# Fitting a minibinder to the helical face of KhpA

Let's begin with the surface our binder covers. It is a mostly helical face of the bacterial RNA-binding protein KhpA, where leucines, isoleucines, alanines and a tyrosine lie alongside charged and polar side chains.

Here is the target: MNYKDLVDYMVKSLVDHPDEVEIREVEGEKSTILELRVTKEDIGKVIGKHGRIARAIRTIINASATKSGKRVVLEILD

And here is the starting minibinder, 94 residues long: SRRAELERYLRFLVVLHANFKSLRRFFKQMHRLIEMMQAGEPIAPDDRATLNRFLSLKEPTKDDIADAIAVLAWLIAKLKQDIRDTKAAIEAEQ

A model of the two together, with the target as the first chain:
Amino acid sequence: MNYKDLVDYMVKSLVDHPDEVEIREVEGEKSTILELRVTKEDIGKVIGKHGRIARAIRTIINASATKSGKRVVLEILD
Amino acid sequence: SRRAELERYLRFLVVLHANFKSLRRFFKQMHRLIEMMQAGEPIAPDDRATLNRFLSLKEPTKDDIADAIAVLAWLIAKLKQDIRDTKAAIEAEQ
């Protein structure tokens, strides 16, 4: 499963400027880090009220150890 | 070609749809197992092992799991619409 594609679709579905969504993948030994950038106007849409959307996204991708055997970590960058 | 690009995108959406459905089923199973545990109901050893692996990374709450299920349901509905739209666009290219 390509978690970059999963996150890309999820974030583009949430934001007003999907063409400005950038995801960089950094491979580690036991983890993949997905570095996410969106416009300033869209940060709140990704995080959600009380951080609830970002937490839901992280919950979805953290299941990777159960489903794929390699951990995936989402970092939302400013 | 535009048609070839649309067909490639359709294949991508179909794979993604299957992945989101699989994840939603998994989270629904985890939610059910946590409910059973809290109610004192017996859990089969294989199911308990799966639940323990799921909780071992960062222990999500039942609310976190419910939120994940809701987000996945919304994404699955959106994916189904995008698949329909992509099929229509391919048909229009004929």
């Amino acid at each position: 499963m390509n978690y970059k594609d999963l996150v890309d679709y999820m974030v583009k579905s949430l934001v007003d400027h999907p063409d400005e969504v950038e995801i960089r993948e950094v491979e580690g030994e036991k983890s993949t880090i997905l570095e996410l950038r969106v416009t300033k106007e869209d940060i709140g849409k990704v995080i959600g009220k009380h951080g609830r959307i970002a937490r839901a996204i992280r919950t979805i991708i953290n299941a990777s150890a159960t489903k794929s055997g390699k951990r995936v970590v989402l970092e939302i960058l400013d | 070609s535009r048609r070839a690009e649309l067909e490639r995108y359709l294949r991508f959406l179909v794979v993604l749809h299957a992945n989101f459905k699989s994840l939603r089923r998994f989270f629904k199973q985890m939610h059910r197992l946590i409910e059973m545990m809290q109610a004192g109901e017996p859990i089969a050893p294989d199911d308990r092992a799966t639940l323990n692996r799921f909780l071992s990374l960062k222990e999500p709450t039942k609310d976190d799991i419910a939120d994940a299920i809701a987000v996945l349901a919304w994404l699955i509905a959106k994916l189904k619409q995008d698949i329909r739209d992509t099929k229509a666009a391919i048909e229009a290219e004929q």

The binder lays helices 1 and 3 against two target stretches, one carrying Leu6, Tyr9 and Met10, the other running from Arg52 through Ile60 to Lys67. Every structure and outcome you will meet is computed, and none is measured.

All mutations are in the binder, and we compare each variant with the best design so far, which I call the parent sequence.

## 1. Asp64Trp/Lys78Tyr

Within the binder, the Asp64Trp/Lys78Tyr change decreases predicted affinity for the target. Both positions are on helix 3. Tryptophan still rests against target Arg55 but cannot keep aspartate's salt bridge, while tyrosine adds target Tyr9 to lysine's contact with target Ser13. The lost charge may matter, although binder Asp67 picks up a bridge to that arginine, and we cannot separate the two mutations.

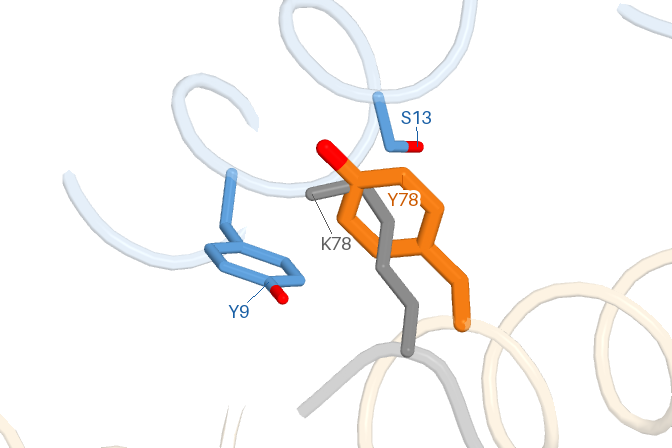
Lys78Tyr beside target Tyr9 and Ser13, with the old side chain gray, the new one orange and target residues blue. These views use one predicted model apiece and draw its polar contacts as dashes; a bond that most other predictions lack is treated as absent in the text.

## 2. Leu16Tyr/Leu72Phe

For the Leu16Tyr/Leu72Phe variant, the modelled interface binds far worse. On helix 1, Leu16 lies against target Leu6 and Tyr9; tyrosine keeps only the first and hydrogen-bonds to the backbone of target Asn2. On helix 3, position 72 meets target Ile60 either way. Perhaps the rings are too bulky for spaces that suit leucine.

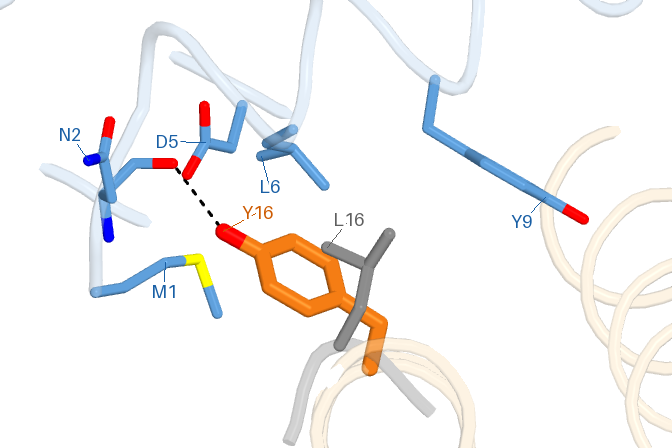
Leu16Tyr with target Asn2, Leu6 and Tyr9.

## 3. Leu23Phe/Asp64His

Binding after Leu23Phe/Asp64His is predicted to be about unchanged. Position 23, on helix 1, switches from target Met1 to target Ile60 and Ser64. Histidine at 64 replaces the salt bridge to target Arg55 with a hydrogen bond. Both mutations may be tolerated, or their effects may cancel, and we stay with the starting design.

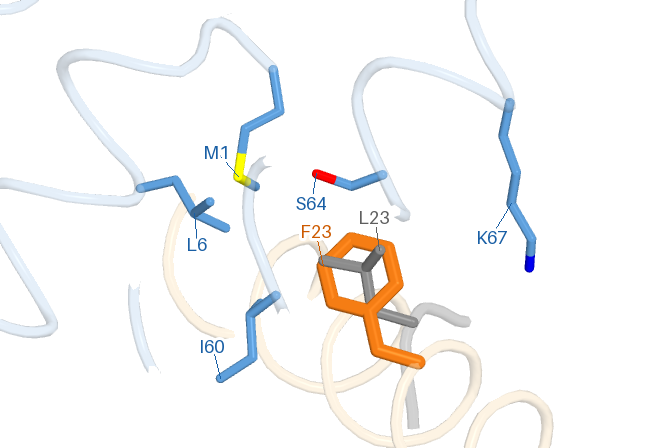
Leu23Phe among target Met1, Ile60 and Ser64.

## 4. Val71Leu

Bearing the Val71Leu substitution, the binder is expected to bind more strongly. Valine on helix 3 touches target Ile60, and leucine, one carbon larger, reaches target Ala56 as well. It plausibly fills this nonpolar patch more completely. Helix 1 also gains contacts with target Met1. This variant becomes the parent sequence.

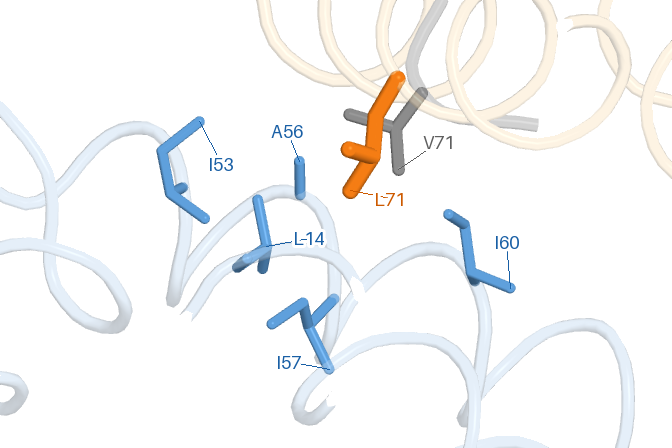
Val71Leu with target Ala56, Ile57 and Ile60.

## 5. Arg53His

The Arg53His change does not appreciably alter computed affinity. On helix 2, arginine hydrogen-bonds to the backbone of target Thr66, whereas histidine simply leans against that residue. The hydrogen bond seems dispensable.

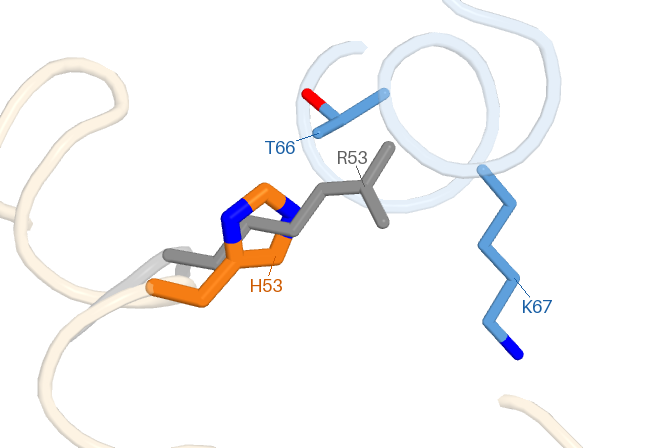
Arg53His near target Thr66 and Lys67.

## 6. Leu57Ala

For the Leu57Ala variant, the interface is predicted to bind much as before. This loop leucine rests on target Thr66, which alanine only grazes, so the contact probably contributes little.

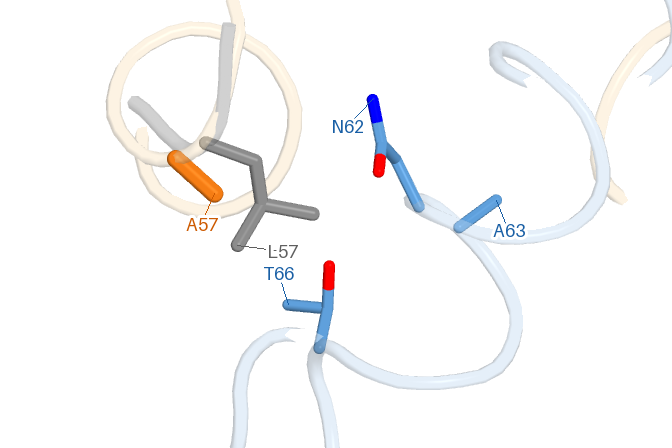
Leu57Ala near target Asn62, Ala63 and Thr66.

## 7. Phe12Tyr/Trp74Ser

Modelled binding after Phe12Tyr/Trp74Ser is essentially unchanged. Position 12, on helix 1, keeps target Asp5 and lets go of target Met1. On helix 3, tryptophan covers target Ser13 and Leu14, while serine finds no lasting partner. A large side chain at the interface need not be essential, then, though the tyrosine could be compensating.

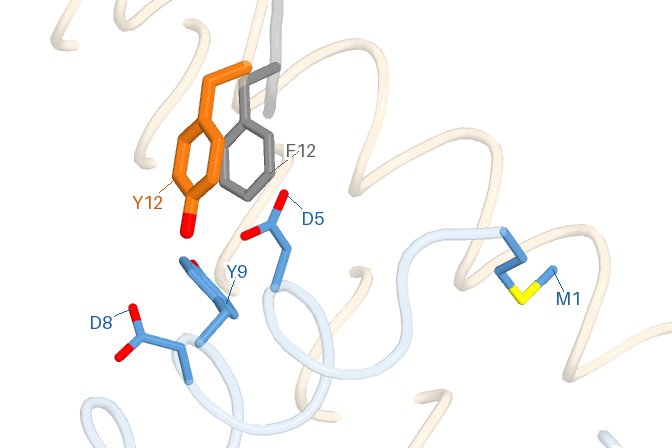
Phe12Tyr with target Met1, Asp5, Asp8 and Tyr9.

## 8. Leu16Gln/Leu79Val

With Leu16Gln/Leu79Val, the binder is predicted to hold the target more strongly. Leu16 touches target Met1, Leu6 and Tyr9; glutamine lies against target Asp5 and Tyr9 instead. On helix 3, valine preserves leucine's packing and backbone hydrogen bond with target Tyr9, which binder Phe12 now reaches too.

A polar amide may suit the neighborhood of an aspartate, or the smaller valine may ease the fit around the target's ring. We cannot credit either alone, and both enter the parent sequence.

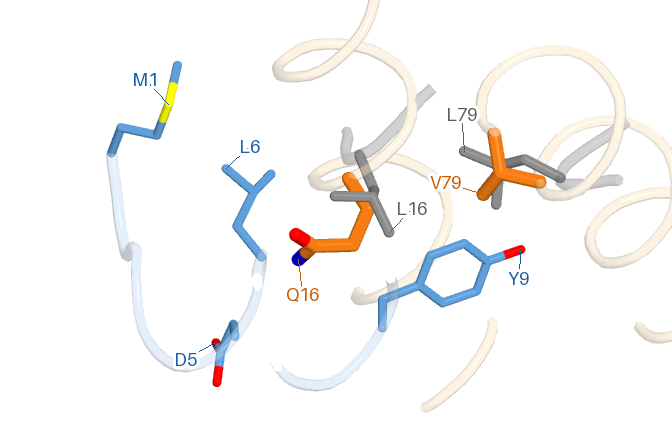
Leu16Gln/Leu79Val around target Met1, Asp5, Leu6 and Tyr9.

## 9. Leu57Lys

Within the binder, Leu57Lys leaves expected affinity about where it is. In the current parent sequence, the loop leucine touches target Ala65; lysine touches target Thr66 instead. Since alanine is also accepted, this position appears undemanding about size and tolerant of a positive charge.

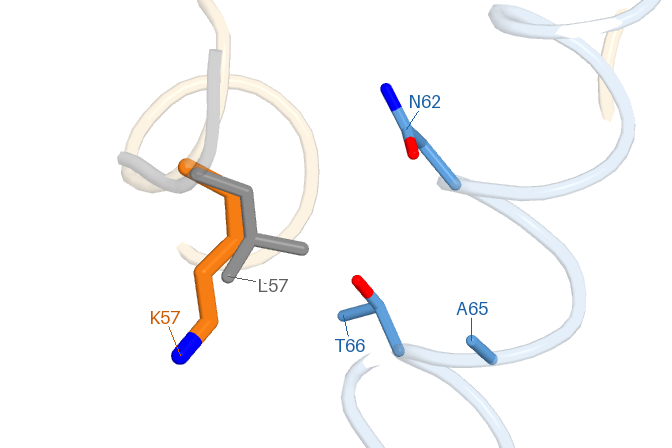
Leu57Lys beside target Asn62, Ala65 and Thr66.

## 10. Phe20Leu

For the Phe20Leu variant, computed binding is much the same. Phenylalanine on helix 1 spans target Leu6, Tyr9 and Met10, and leucine retains the first two. A smaller hydrophobic side chain apparently does the job without an aromatic ring.

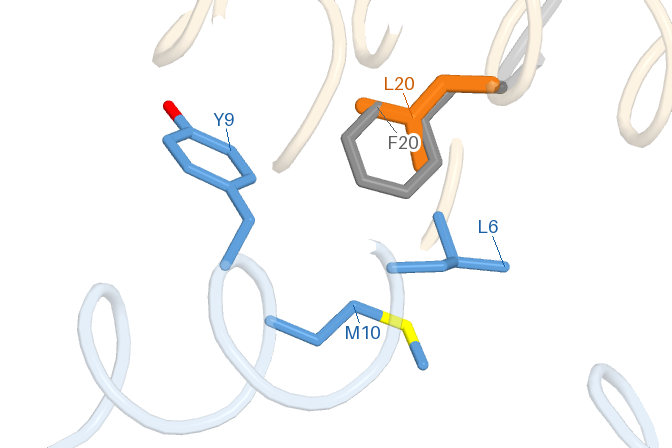
Phe20Leu facing target Leu6, Tyr9 and Met10.

## 11. Tyr9Phe/Gln16Tyr

Predicted binding after Tyr9Phe/Gln16Tyr is reduced. The binder's own Tyr9, on helix 1, just brushes target Tyr9, and phenylalanine makes no consistent contact. Tyrosine at 16 hydrogen-bonds to the backbone of target Asn2 and Leu6, but gives up glutamine's contact with target Tyr9.

Notice the echo of variant 2: tyrosine at 16 gains hydrogen bonding, leaves the target's ring, and the design fares worse. That makes it our suspect, though each time it comes with another mutation.

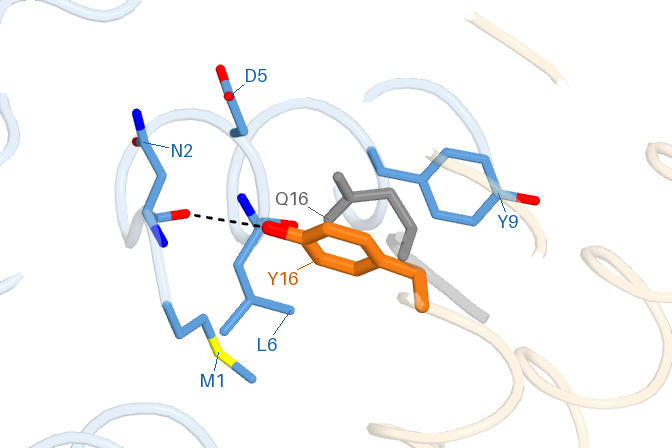
Gln16Tyr with target Asn2, Asp5, Leu6 and Tyr9.

## 12. Arg53Gln

Bearing Arg53Gln, the binder has about the same modelled binding strength. Arginine now only skims target Thr66, while glutamine sits against it and hydrogen-bonds to its backbone. Gaining this bond seems to matter as little as losing it does in variant 5.

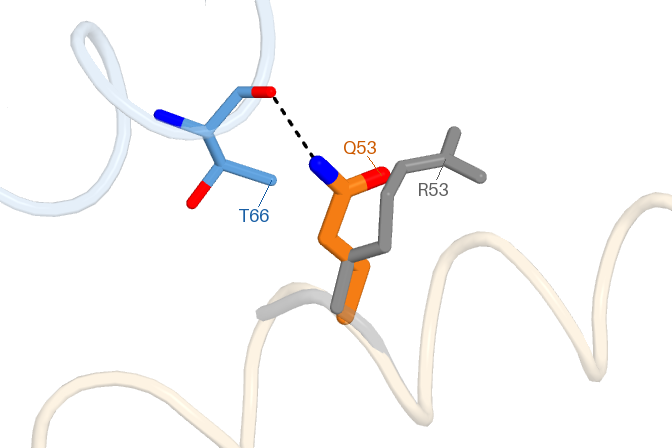
Arg53Gln next to target Thr66.

## 13. Pro60Ile

The Pro60Ile change makes no real difference to predicted affinity. Neither side chain at this loop position keeps in touch with the target, and the loop does not appear to depend on proline's rigidity.

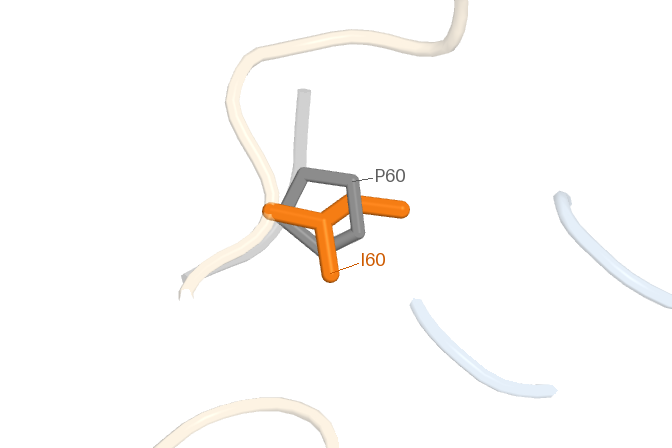
Pro60Ile, with no target residue close enough to draw.

## 14. Phe27Ser/Lys58Gly

For the Phe27Ser/Lys58Gly variant, the interface is computed to bind better. Phenylalanine on helix 1 covers target Thr59, Ile60 and Ala63, while serine hardly reaches the last of these. In the loop, lysine and glycine alike only graze target Asn62.

Those contacts do not explain the gain. Nearby, however, binder Leu23 adds target Ala63 and Ser64, and binder Ser22 forms a hydrogen bond to target Lys67. Removing the ring, or loosening the loop, may let helix 1 settle. We carry both mutations into the parent sequence.

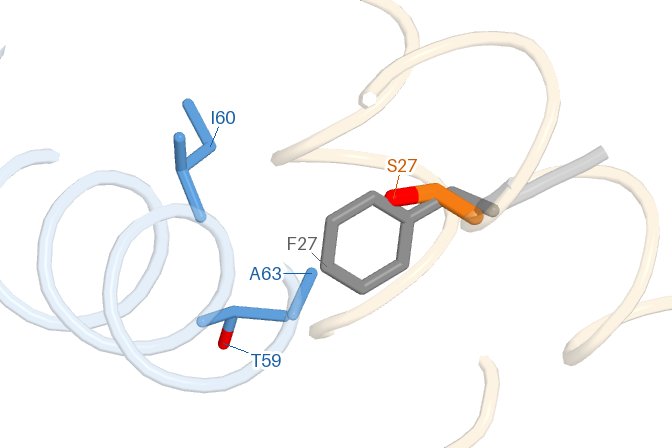
Phe27Ser opposite target Thr59, Ile60 and Ala63.

## 15. Phe12Tyr/Asp67Ser

Binding after Phe12Tyr/Asp67Ser is expected to stay about level. Tyrosine keeps phenylalanine's contacts with target Asp5 and Tyr9, adding hydrogen bonds to target Asp8 and the backbone of target Tyr9. On helix 3, serine forfeits aspartate's salt bridge to target Arg52. This could be an even trade, or two changes of little consequence.

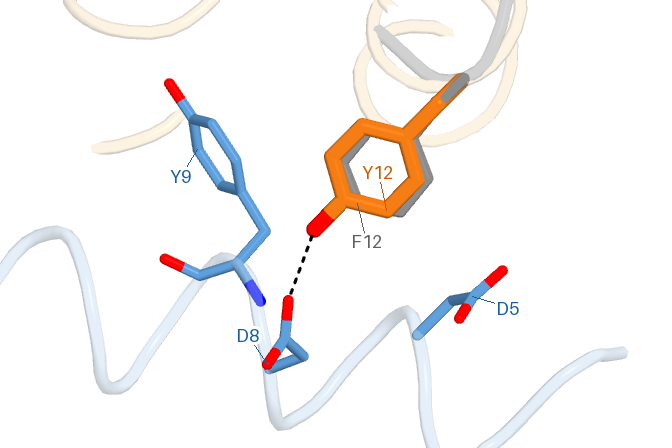
Phe12Tyr alongside target Asp5, Asp8 and Tyr9.

## 16. Gln16Val/Val79Ala

Carrying Gln16Val/Val79Ala, the binder is predicted to bind with similar strength. Position 16 loses target Asp5 but keeps target Tyr9, and alanine at 79 retains both packing and the backbone hydrogen bond with that tyrosine. Glutamine's amide therefore looks optional, at least in this pairing.

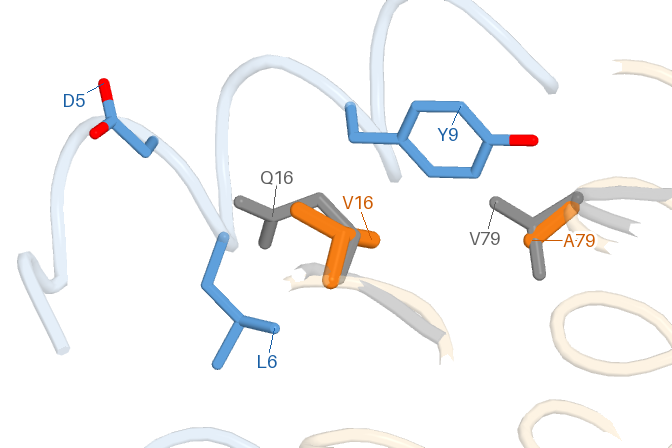
Gln16Val/Val79Ala around target Asp5, Leu6 and Tyr9.

## 17. Phe12Tyr/Val79Leu

Within the binder, Phe12Tyr/Val79Leu leaves modelled affinity essentially unaltered. The new hydroxyl again hydrogen-bonds to target Asp8. Leucine at 79 meets target Tyr9 as valine does, while binder Gln16 slips off that ring. In none of its three pairings does tyrosine at 12 bring a net gain, perhaps because water competes for its hydroxyl.

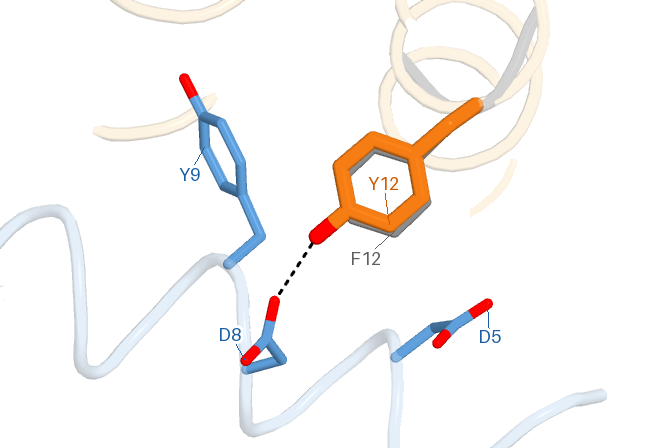
Phe12Tyr near target Asp5, Asp8 and Tyr9.

## 18. Leu23Glu/Lys78His

For the Leu23Glu/Lys78His variant, predicted binding is far worse. Leu23 spans both target stretches, touching Leu6, Ala63 and Ser64 there; glutamate holds none of them. Histidine at 78 keeps target Ser13, adding a hydrogen bond to it and a contact with target Tyr9. But the whole binder shifts, and its Phe12 and Leu13 lose their hold on that tyrosine.

The cost of burying a charge in a largely nonpolar site is the likeliest explanation, although histidine may share the blame.

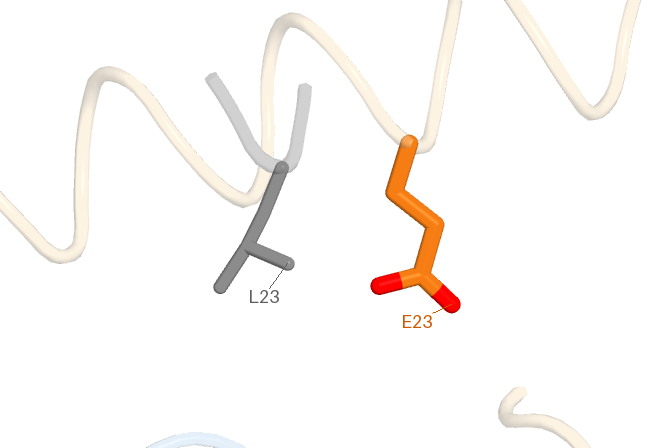
Leu23Glu, with the old binder laid onto the new pose and no target residue near enough to draw.

## 19. Arg53Leu

Computed binding after Arg53Leu is about unchanged. Leucine rests on target Thr66, which arginine scarcely reaches. With histidine, glutamine and leucine all behaving like arginine, position 53 seems to have little say, and we keep the parent sequence.

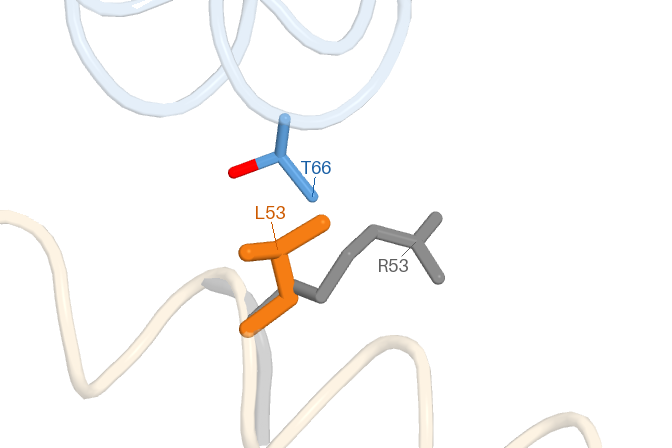
Arg53Leu beside target Thr66.

## What this target wants from a binder

Our best design is variant 14, which carries Leu16Gln/Phe27Ser/Lys58Gly/Val71Leu/Leu79Val. It is predicted to bind far better than the start, and its interface is modelled with confidence.

Here is its sequence: SRRAELERYLRFLVVQHANFKSLRRFSKQMHRLIEMMQAGEPIAPDDRATLNRFLSLGEPTKDDIADAIALLAWLIAKVKQDIRDTKAAIEAEQ

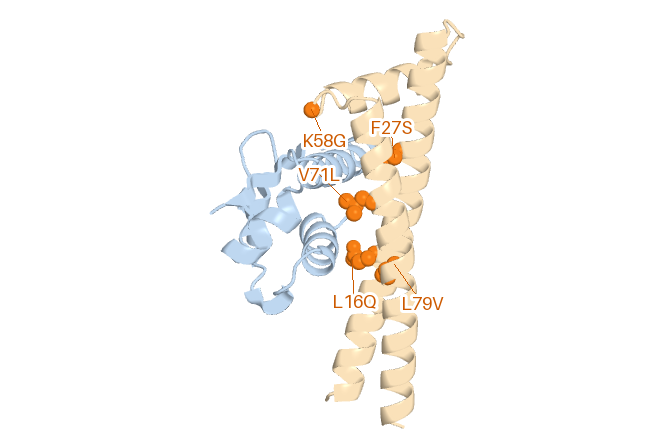
The whole final complex, with the target pale blue, the binder pale orange and side chains that differ from the start as orange spheres.

So what do the predictions favor? First comes a hydrophobic center. Binder Leu71 and Leu72 meet target Ile60, and leucine over valine at 71 is the one gain we can assign to a single mutation. Binder Phe20 and Leu75 cover target Tyr9 and Met10, with leucine also acceptable at 20, while binder Leu23 links the two target stretches.

Next, they favor a snug enclosure for target Tyr9: an aromatic ring at binder position 12, modest side chains at 16 and 79, and a hydrogen bond from binder Asp82, which no variant tests. They also favor serine at 27 together with glycine at 58.

Binder Asp64 and Asp67 pair with target Arg55 and Arg52, respectively, although each can be replaced in a double variant without evident cost. Binder positions 53, 57 and 60 accept every mutation tried.

Finally, the predictions argue against a negative charge at 23, tyrosine at 16, and large aromatics at 64 and 78 together, with the caution that each warning rests on paired mutations. On this surface, they seem to reward side chains of fitting size more than extra hydrogen bonds.